# Fitting a minibinder to a surface of helices and loops

How does a small protein cover exposed hydrophobic side chains when charged residues lie all around them? That is the problem posed by this site on a putative signal-transduction protein from Cryptosporangium, which contains cAMP-binding and CBS domains. Every complex described here is a computed model, and every binding outcome is a prediction rather than a measurement.

Target sequence: MTNRTVRDVMTTEVRTVHPGSSVKAVAEQFDLGRISAVPVVNEERHVLGVISETDLLHKITYQDDADGRPRLLRRHRADRAKADGMTAAELMTTPPVTVGPGASLTEAAGLMERTAVKRLPVIDESGALVGIVSRGDLIRVFTRSDADILREVEREIFLRVLMLPPGMASAEVTDGVVTIRGALARECETEVAGDLVRRVDGVVGVDNQLTYRLDDTTYRAIRDADAPRGVFY

Starting 73-residue minibinder: MSLTEFAIRLIGKIEDVQEELALFQRALARGNGDPEFHREWIAFLKSYIAWLKRALPETIEEVKEAIKNGLPP

The predicted pose of the binder on its target:
Amino acid sequence: MTNRTVRDVMTTEVRTVHPGSSVKAVAEQFDLGRISAVPVVNEERHVLGVISETDLLHKITYQDDADGRPRLLRRHRADRAKADGMTAAELMTTPPVTVGPGASLTEAAGLMERTAVKRLPVIDESGALVGIVSRGDLIRVFTRSDADILREVEREIFLRVLMLPPGMASAEVTDGVVTIRGALARECETEVAGDLVRRVDGVVGVDNQLTYRLDDTTYRAIRDADAPRGVFY
Amino acid sequence: MSLTEFAIRLIGKIEDVQEELALFQRALARGNGDPEFHREWIAFLKSYIAWLKRALPETIEEVKEAIKNGLPP
């Protein structure tokens, strides 16, 4: 079980188009951004729909009709899109399937599967676009090697954030589950350490076996007894 | 976390642990609490300070090398 959310993995610099955008303008977004889906937004950046690269190709090349046969409209594609109202509004999938930034990665993955989409625009409470998340973004989180996770826990969490001497704490990582052991100086550090490790990319669970050498109550009692004479705490 | 931020944090941590060391040294001298625990804790804090004081110059040298090589410190 992970505390990671869509916000933690989403792309925030999102290329978009407007409903009136031409086919050429839409195609340029895929080429320039090397992206596989483009949200269609209004002036308030509310998401009206989504155009995937695959959907763009199919909608331009193989328009659906009762027979399902391809149409020869391809030879006039650019001119017809402009003249016939072939705009982002006509190409987009509606209504859009979206997700909030606080959604879990599992929730986002399930939504992608149930609705057969590979990408989800991320919208805030007002309906405004704040990012986009793809199946690949989720896969990269869950395919990070245990060795890479371990190195980050040791270097970034133990050394740089917690400033622990070597050997005070240790970690083992198996299939994204991090087990942390050792005796830290203070009780509060043990909970902080667990919380920090849980936020590391690729961590799906934390088995926190840390102990502490000095509880917070004992520390406070020593500090309080050290107060200058005549001062109350 | 950048190397520069880490170095700054190490400086603050050394100061914090030195203050705690002084606190427990005073508690031991006054007979407050468990003297055996306080002696062991004082030894631990001294060892911790020694490690921090080694880590700081190593981190500063890494900052200098990053700047020399045009990398973000």

The binder lays two helices across the site. One target patch centres on Leu159 and the loop carrying Met163. Another includes Leu214 and a helix bearing Tyr219, Ile222 and Asp226. Each variant is made from, and compared with, the best design so far, called the parent.

## The Met163 loop and its surroundings

Q: Leu10, in the binder's first helix, rests against target Met163. What does L10T do?

A: It gives a far poorer predicted binder. Thr10 only grazes Met163, and although binder Leu52 now meets that residue, binder Met1 loses its backbone hydrogen bonds to target Glu156 and Arg160. Short, polar and branched near the backbone, threonine probably supports both the packing and the helix less well than leucine.

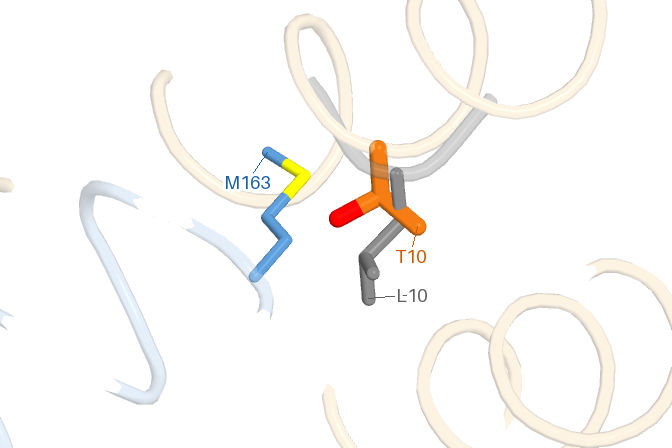
L10T beside target Met163, with the old side chain in gray, the new one in orange and the target in blue. Dashes in these pictures mark polar contacts in a single prediction; only those that persist from model to model count as bonds in the text.

Q: Binder Lys13 also lies against target Met163, while Arg26, farther along the same helix, forms a salt bridge with target Asp226. How does K13A + R26Y fare?

A: It underperforms in silico. Ala13 still meets Met163, and Tyr26 lies against target Asp226 and Pro228. Binder Asn32 gains a hydrogen bond to Asp226, but binder Leu23 and Phe24 lose target Ile222 and Leu214, respectively. The lost charge pair or the looser packing could be responsible, and the two substitutions cannot be judged separately.

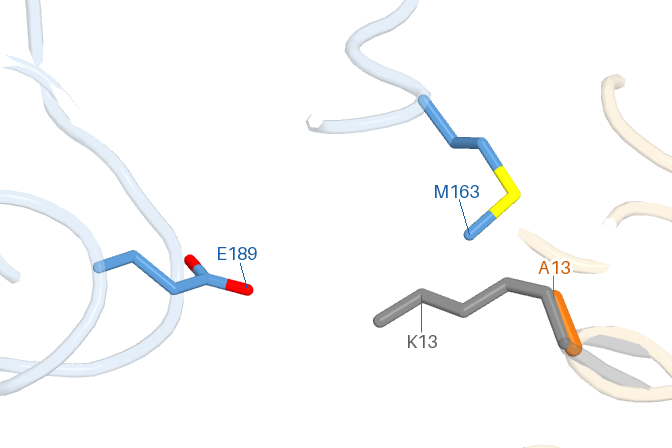
K13A with target Met163 and Glu189.

Q: In the binder's second helix, Phe44 contacts target Met168, Ala185 and Arg213. Its neighbour Tyr48 touches target Pro165 and hydrogen-bonds to the Met163 backbone. What follows from F44W + Y48L?

A: The pair is predicted to destabilize the complex. Trp44 keeps the same partners and Leu48 still reaches Pro165, but the hydrogen bond disappears, as does the contact of binder His38 with target Ile222. Losing the tyrosine hydroxyl is a plausible cause, though the bulkier tryptophan may contribute.

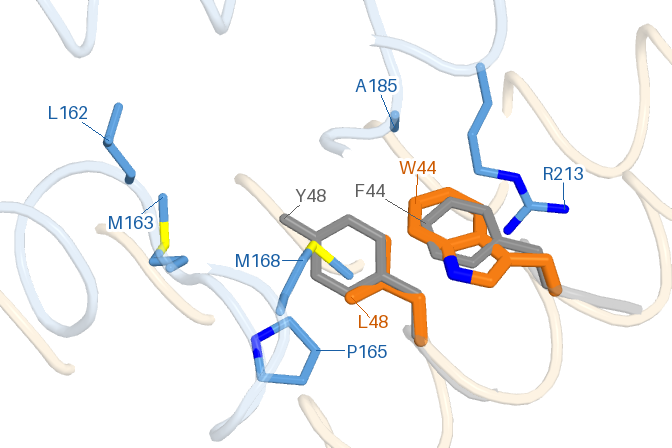
F44W + Y48L among target Met163, Pro165, Met168, Ala185 and Arg213.

## Around Ile222 and the ends of the interface

Q: His38, early in the binder's second helix, leans on target Ile222, while Ala55, several turns later, has no consistent partner. What happens with H38N + A55K?

A: This variant is a better predicted binder and becomes the parent. Asn38 only brushes Ile222, which binder Ala27 now contacts, and Lys55 reaches target Leu159. A smaller residue at 38 may let the first helix settle closer, while lysine's long hydrocarbon stem may extend the hydrophobic contact. Either or both could explain the gain.

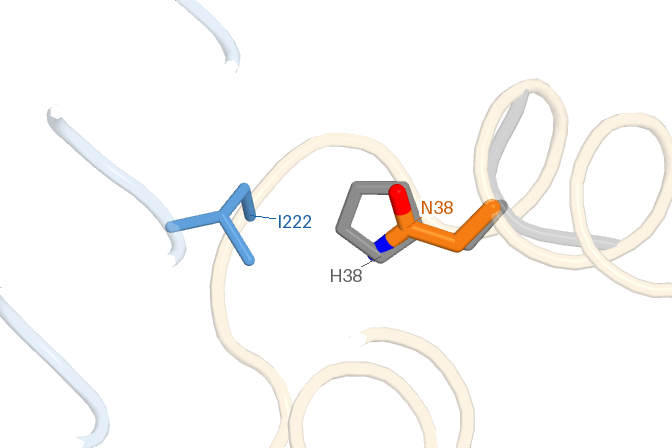
H38N next to target Ile222.

Q: Asn32, in the loop between the binder's helices, makes glancing contact with target Ile222 and Ala225. What is the effect of N32I?

A: It is predicted to be tolerated, with no clear gain, so the parent stays. Ile32 sits against Ala225, but such a small contact at the rim probably buries too little surface to matter.

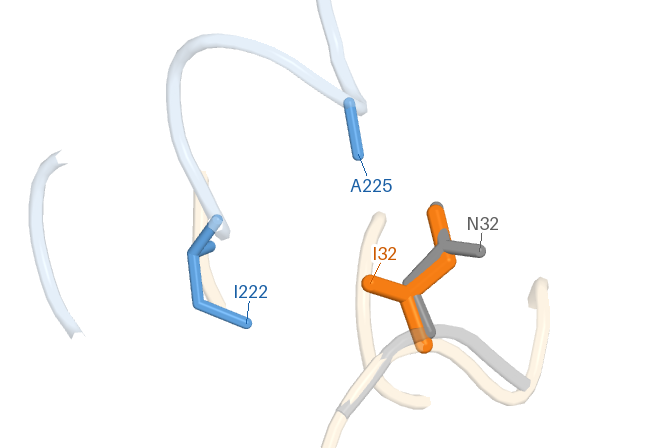
N32I with target Ile222 and Ala225.

Q: Binder Leu23 nestles among target Tyr219, Ile222, Arg223 and Asp226, and Ala27, one turn along, touches Ile222. What comes of L23A + A27P?

A: The combination is predicted to be severely damaging. Ala23 hardly reaches Asp226, Pro27 has no lasting contact, and binder Phe24 loses target Leu214 and Tyr219. Alanine likely leaves a hollow, while proline, which cannot donate a backbone hydrogen bond, may distort the helix. Their shares of the damage are unknown.

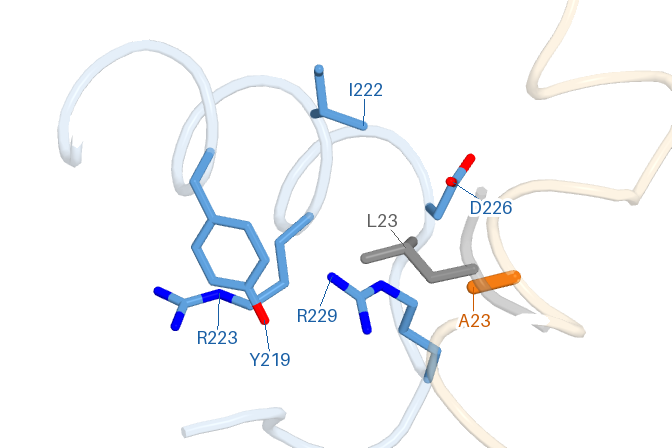
L23A facing target Tyr219, Ile222, Arg223 and Asp226.

## The middle of the binding face

Q: Binder Leu10 still lies against target Met163. How does L10M compare with the parent?

A: The two perform about equally in silico, and leucine stays. Met10 contacts Met163 only lightly, and binder Phe44 loses target Ala185. Since threonine also loosens the Met163 contact, that loss alone seems unlikely to explain its large penalty. Methionine may suffice because it remains hydrophobic and suits a helix.

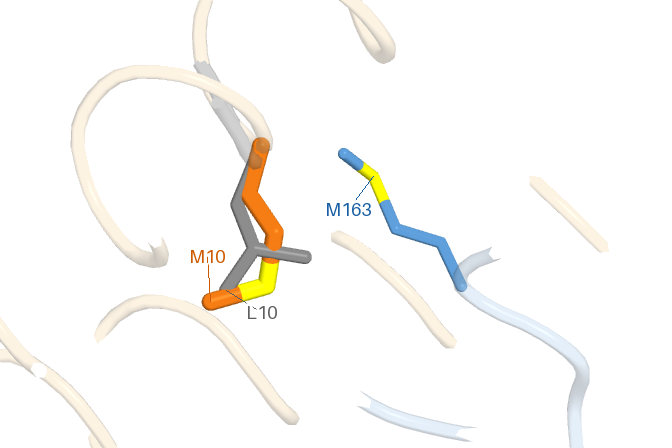
L10M beside target Met163.

Q: Trp41, in the binder's second helix, covers target Ala185, Arg213 and Leu214. What does W41Y bring?

A: It is predicted to stabilize the complex and joins H38N + A55K in the parent. Tyr41 keeps Arg213 and Leu214 but gives up Ala185. Binder Phe37 now reaches Arg213 and binder Tyr48 reaches target Met168, while binder Leu23 and Phe24 lose target Tyr219. The smaller ring may allow neighbouring aromatic residues to fit more closely, so the benefit could lie beyond the substituted position.

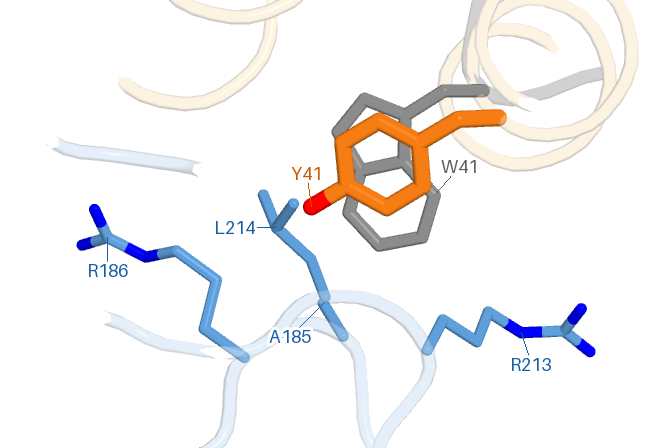
W41Y with target Ala185, Arg186, Arg213 and Leu214.

Q: Glu20, midway along the binder's first helix, forms a salt bridge with target Arg186 and touches target Tyr219. Where does E20Y lead?

A: Predicted binding is essentially unchanged, and the parent is kept. Tyr20 lies against both residues and hydrogen-bonds to Arg186, while binder Tyr41 gains a hydrogen bond to the backbone of target Ala185. These contacts may roughly repay the lost charge pair.

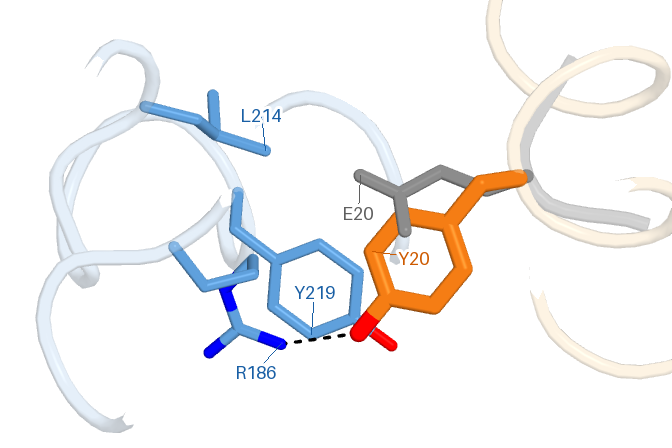
E20Y with target Arg186, Leu214 and Tyr219.

## Along the binder's first helix

Q: In this parent, binder Lys13 touches target Met163 and forms a salt bridge with target Glu189. Binder Leu23 contacts target Ile222, Arg223 and Asp226. What about K13A + L23E?

A: The variant underperforms by a wide margin in silico, and the binder shifts on the target. Ala13 keeps Met163 but loses the salt bridge, and Glu23 only skims target Tyr219, Arg223 and Asp226. Binder Arg9 and Tyr48 also lose packing contacts. A carboxylate probably sits badly in leucine's place, near negative Asp226, although K13A may share the blame.

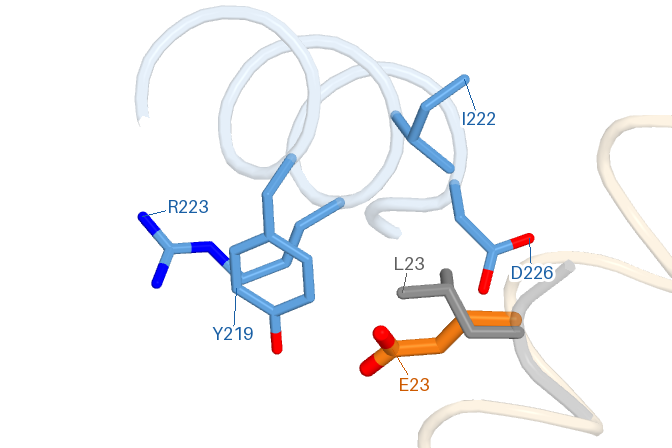
L23E facing target Tyr219, Ile222, Arg223 and Asp226.

Q: Binder Ala27 sits against target Ile222. How does the complex respond to A27L?

A: Leucine is predicted to be tolerated without advantage and is not carried forward. It meets the same Ile222 and finds no new partner, suggesting that alanine already supplies the useful contact.

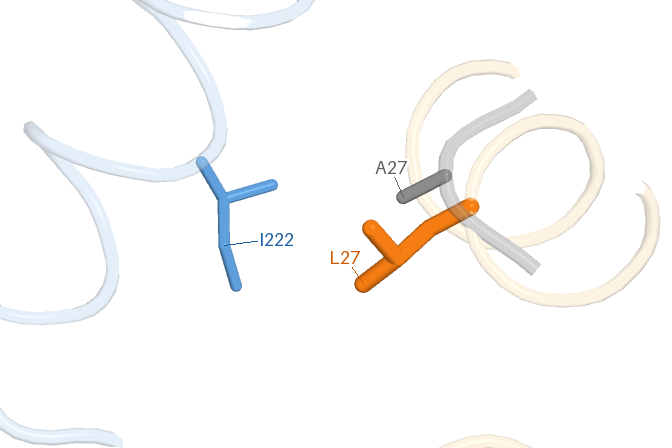
A27L next to target Ile222.

Q: Binder Arg9 hydrogen-bonds to the backbone of target Val161 and lies along target Met163. What does R9P do?

A: The result is a poorer predicted binder. Pro9 loses the hydrogen bond and scarcely meets Met163, and binder Met1 lets go of target Arg160 and Val161. Besides removing arginine's reach, proline probably disturbs the start of the helix and displaces the terminus.

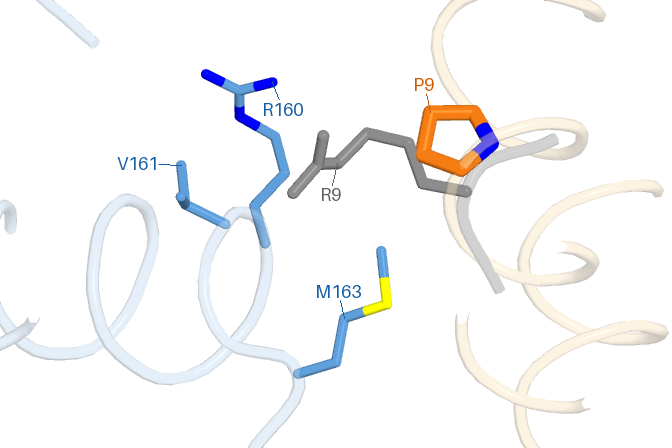
R9P with target Arg160, Val161 and Met163.

Q: Binder Leu23 contacts target Ile222, Arg223 and Asp226, and binder Phe24 spans target Leu214 and Ile222. How does L23M + F24I turn out?

A: It is about level with the parent in silico and is set aside. Met23 keeps leucine's partners and adds target Tyr219, Ile24 retains only Ile222, and binder Ala27 loses that residue. Gains and losses may cancel. Unlike the variants with alanine or glutamate at 23, this one preserves a sizeable hydrophobic side chain there.

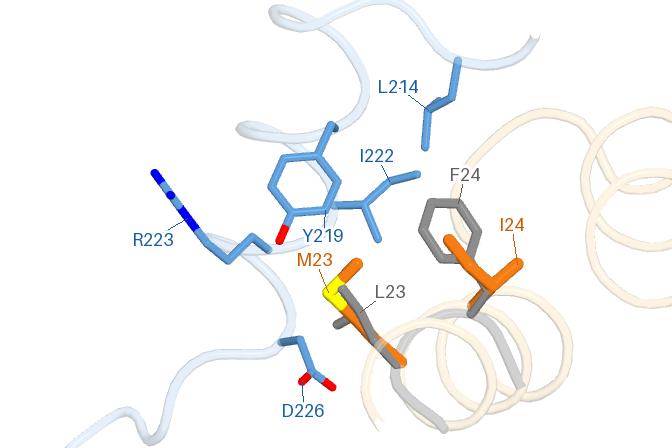
L23M + F24I among target Leu214, Tyr219, Ile222, Arg223 and Asp226.

## The charged rim

Q: Arg30, at the end of the binder's first helix, forms a salt bridge with target Asp226. What follows from R30Y?

A: The substitution is predicted to be neutral, leaving the parent in place. Tyr30 makes no persistent target contact. The salt bridge may be worth little because water competes for exposed charges, and binder Arg26 is also available to pair with Asp226.

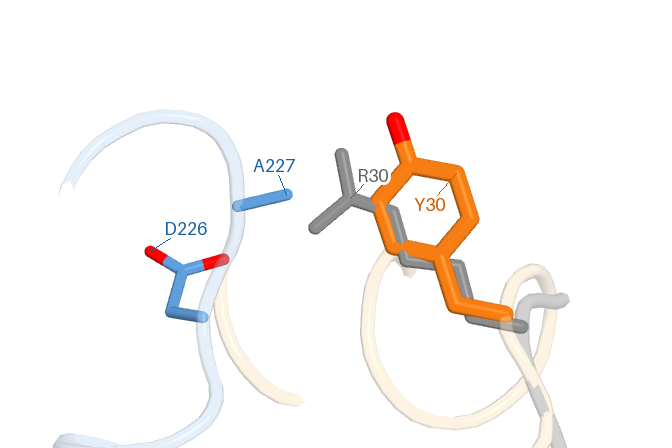
R30Y with target Asp226 and Ala227.

Q: Binder Glu20 pairs with target Arg186 and rests on target Tyr219. What is the effect of E20M?

A: Methionine is predicted to be tolerated, though it does not displace the parent. It lies against both residues, and binder Tyr41 again gains a hydrogen bond to the backbone of target Ala185. Together with E20Y, this suggests that an uncharged side chain of sufficient reach can stand in for glutamate.

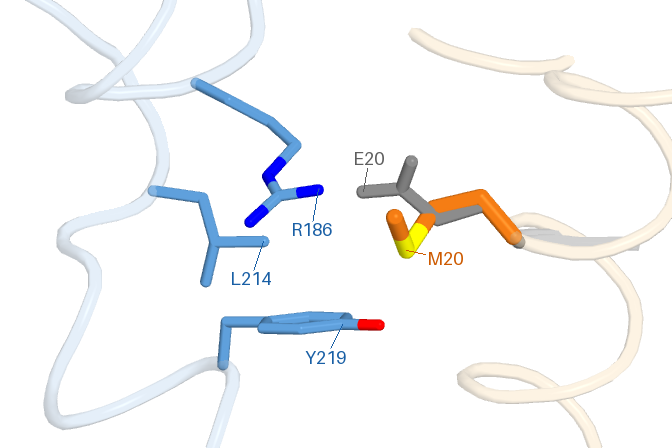
E20M with target Arg186, Leu214 and Tyr219.

Q: What happens when R30Q replaces the binder arginine that pairs with target Asp226?

A: The variant is neither a better nor a poorer predicted binder, so arginine stays. Gln30 makes only faint contact with Asp226, again implying that this charge pair contributes little.

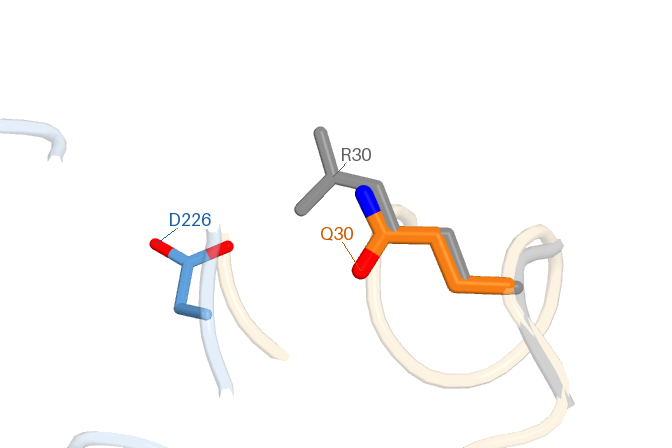
R30Q beside target Asp226.

Q: Ser2, near the binder's N terminus, grazes target Arg160, while binder Arg30 bridges to target Asp226. How does S2N + R30G fare?

A: It roughly matches the parent in silico and is not adopted. Neither Asn2 nor Gly30 keeps a regular target contact, so both original side chains appear dispensable.

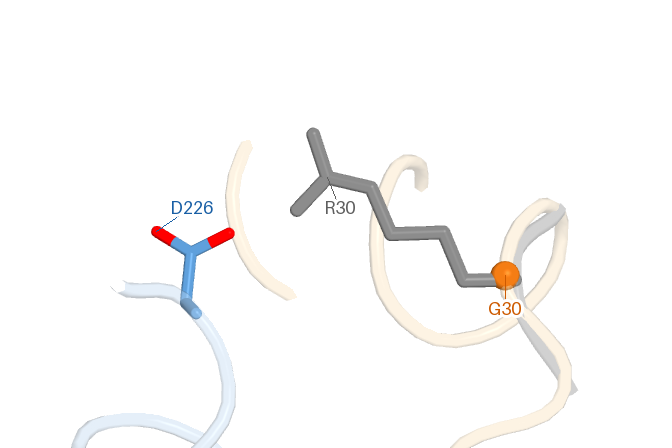
R30G beside target Asp226.

## The interface as a whole

The best design overall carries H38N + W41Y + A55K and is a far better predicted binder than the starting design, with a confidently modelled interface.

Final sequence: MSLTEFAIRLIGKIEDVQEELALFQRALARGNGDPEFNREYIAFLKSYIAWLKRKLPETIEEVKEAIKNGLPP

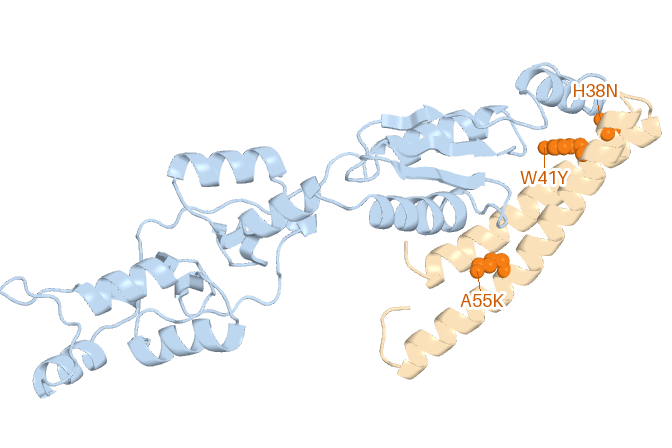
The final complex, with the target in pale blue, the binder in pale orange and the side chains of H38N + W41Y + A55K as orange spheres.

The predictions favor hydrophobic coverage of both target patches. Around target Leu159 and Met163, that comes from binder Phe6, Leu10 and Trp51 and the stems of Lys13 and Lys55, while Arg9 and Tyr48 hydrogen-bond to the target backbone. Position 10 accepts leucine or methionine. Around target Ile222, binder position 23 appears to need a substantial hydrophobic side chain, supported by nonpolar residues at 24 and 27.

Between the patches, binder Phe37, Tyr41 and Phe44 present an aromatic face to target Arg213 and its surroundings. Tyrosine in place of tryptophan at 41 is the only substitution predicted to be advantageous on its own, since Asn38 and Lys55 are assessed only as a pair. Binder positions 20, 30 and 32 are permissive, even where a salt bridge is lost.

The predictions argue against threonine at 10 and proline within the first helix. With less certainty, because the evidence comes from paired substitutions, they also disfavor a small or acidic residue at 23, and they favor keeping Lys13, Arg26, Phe44 and the hydrogen-bonding Tyr48.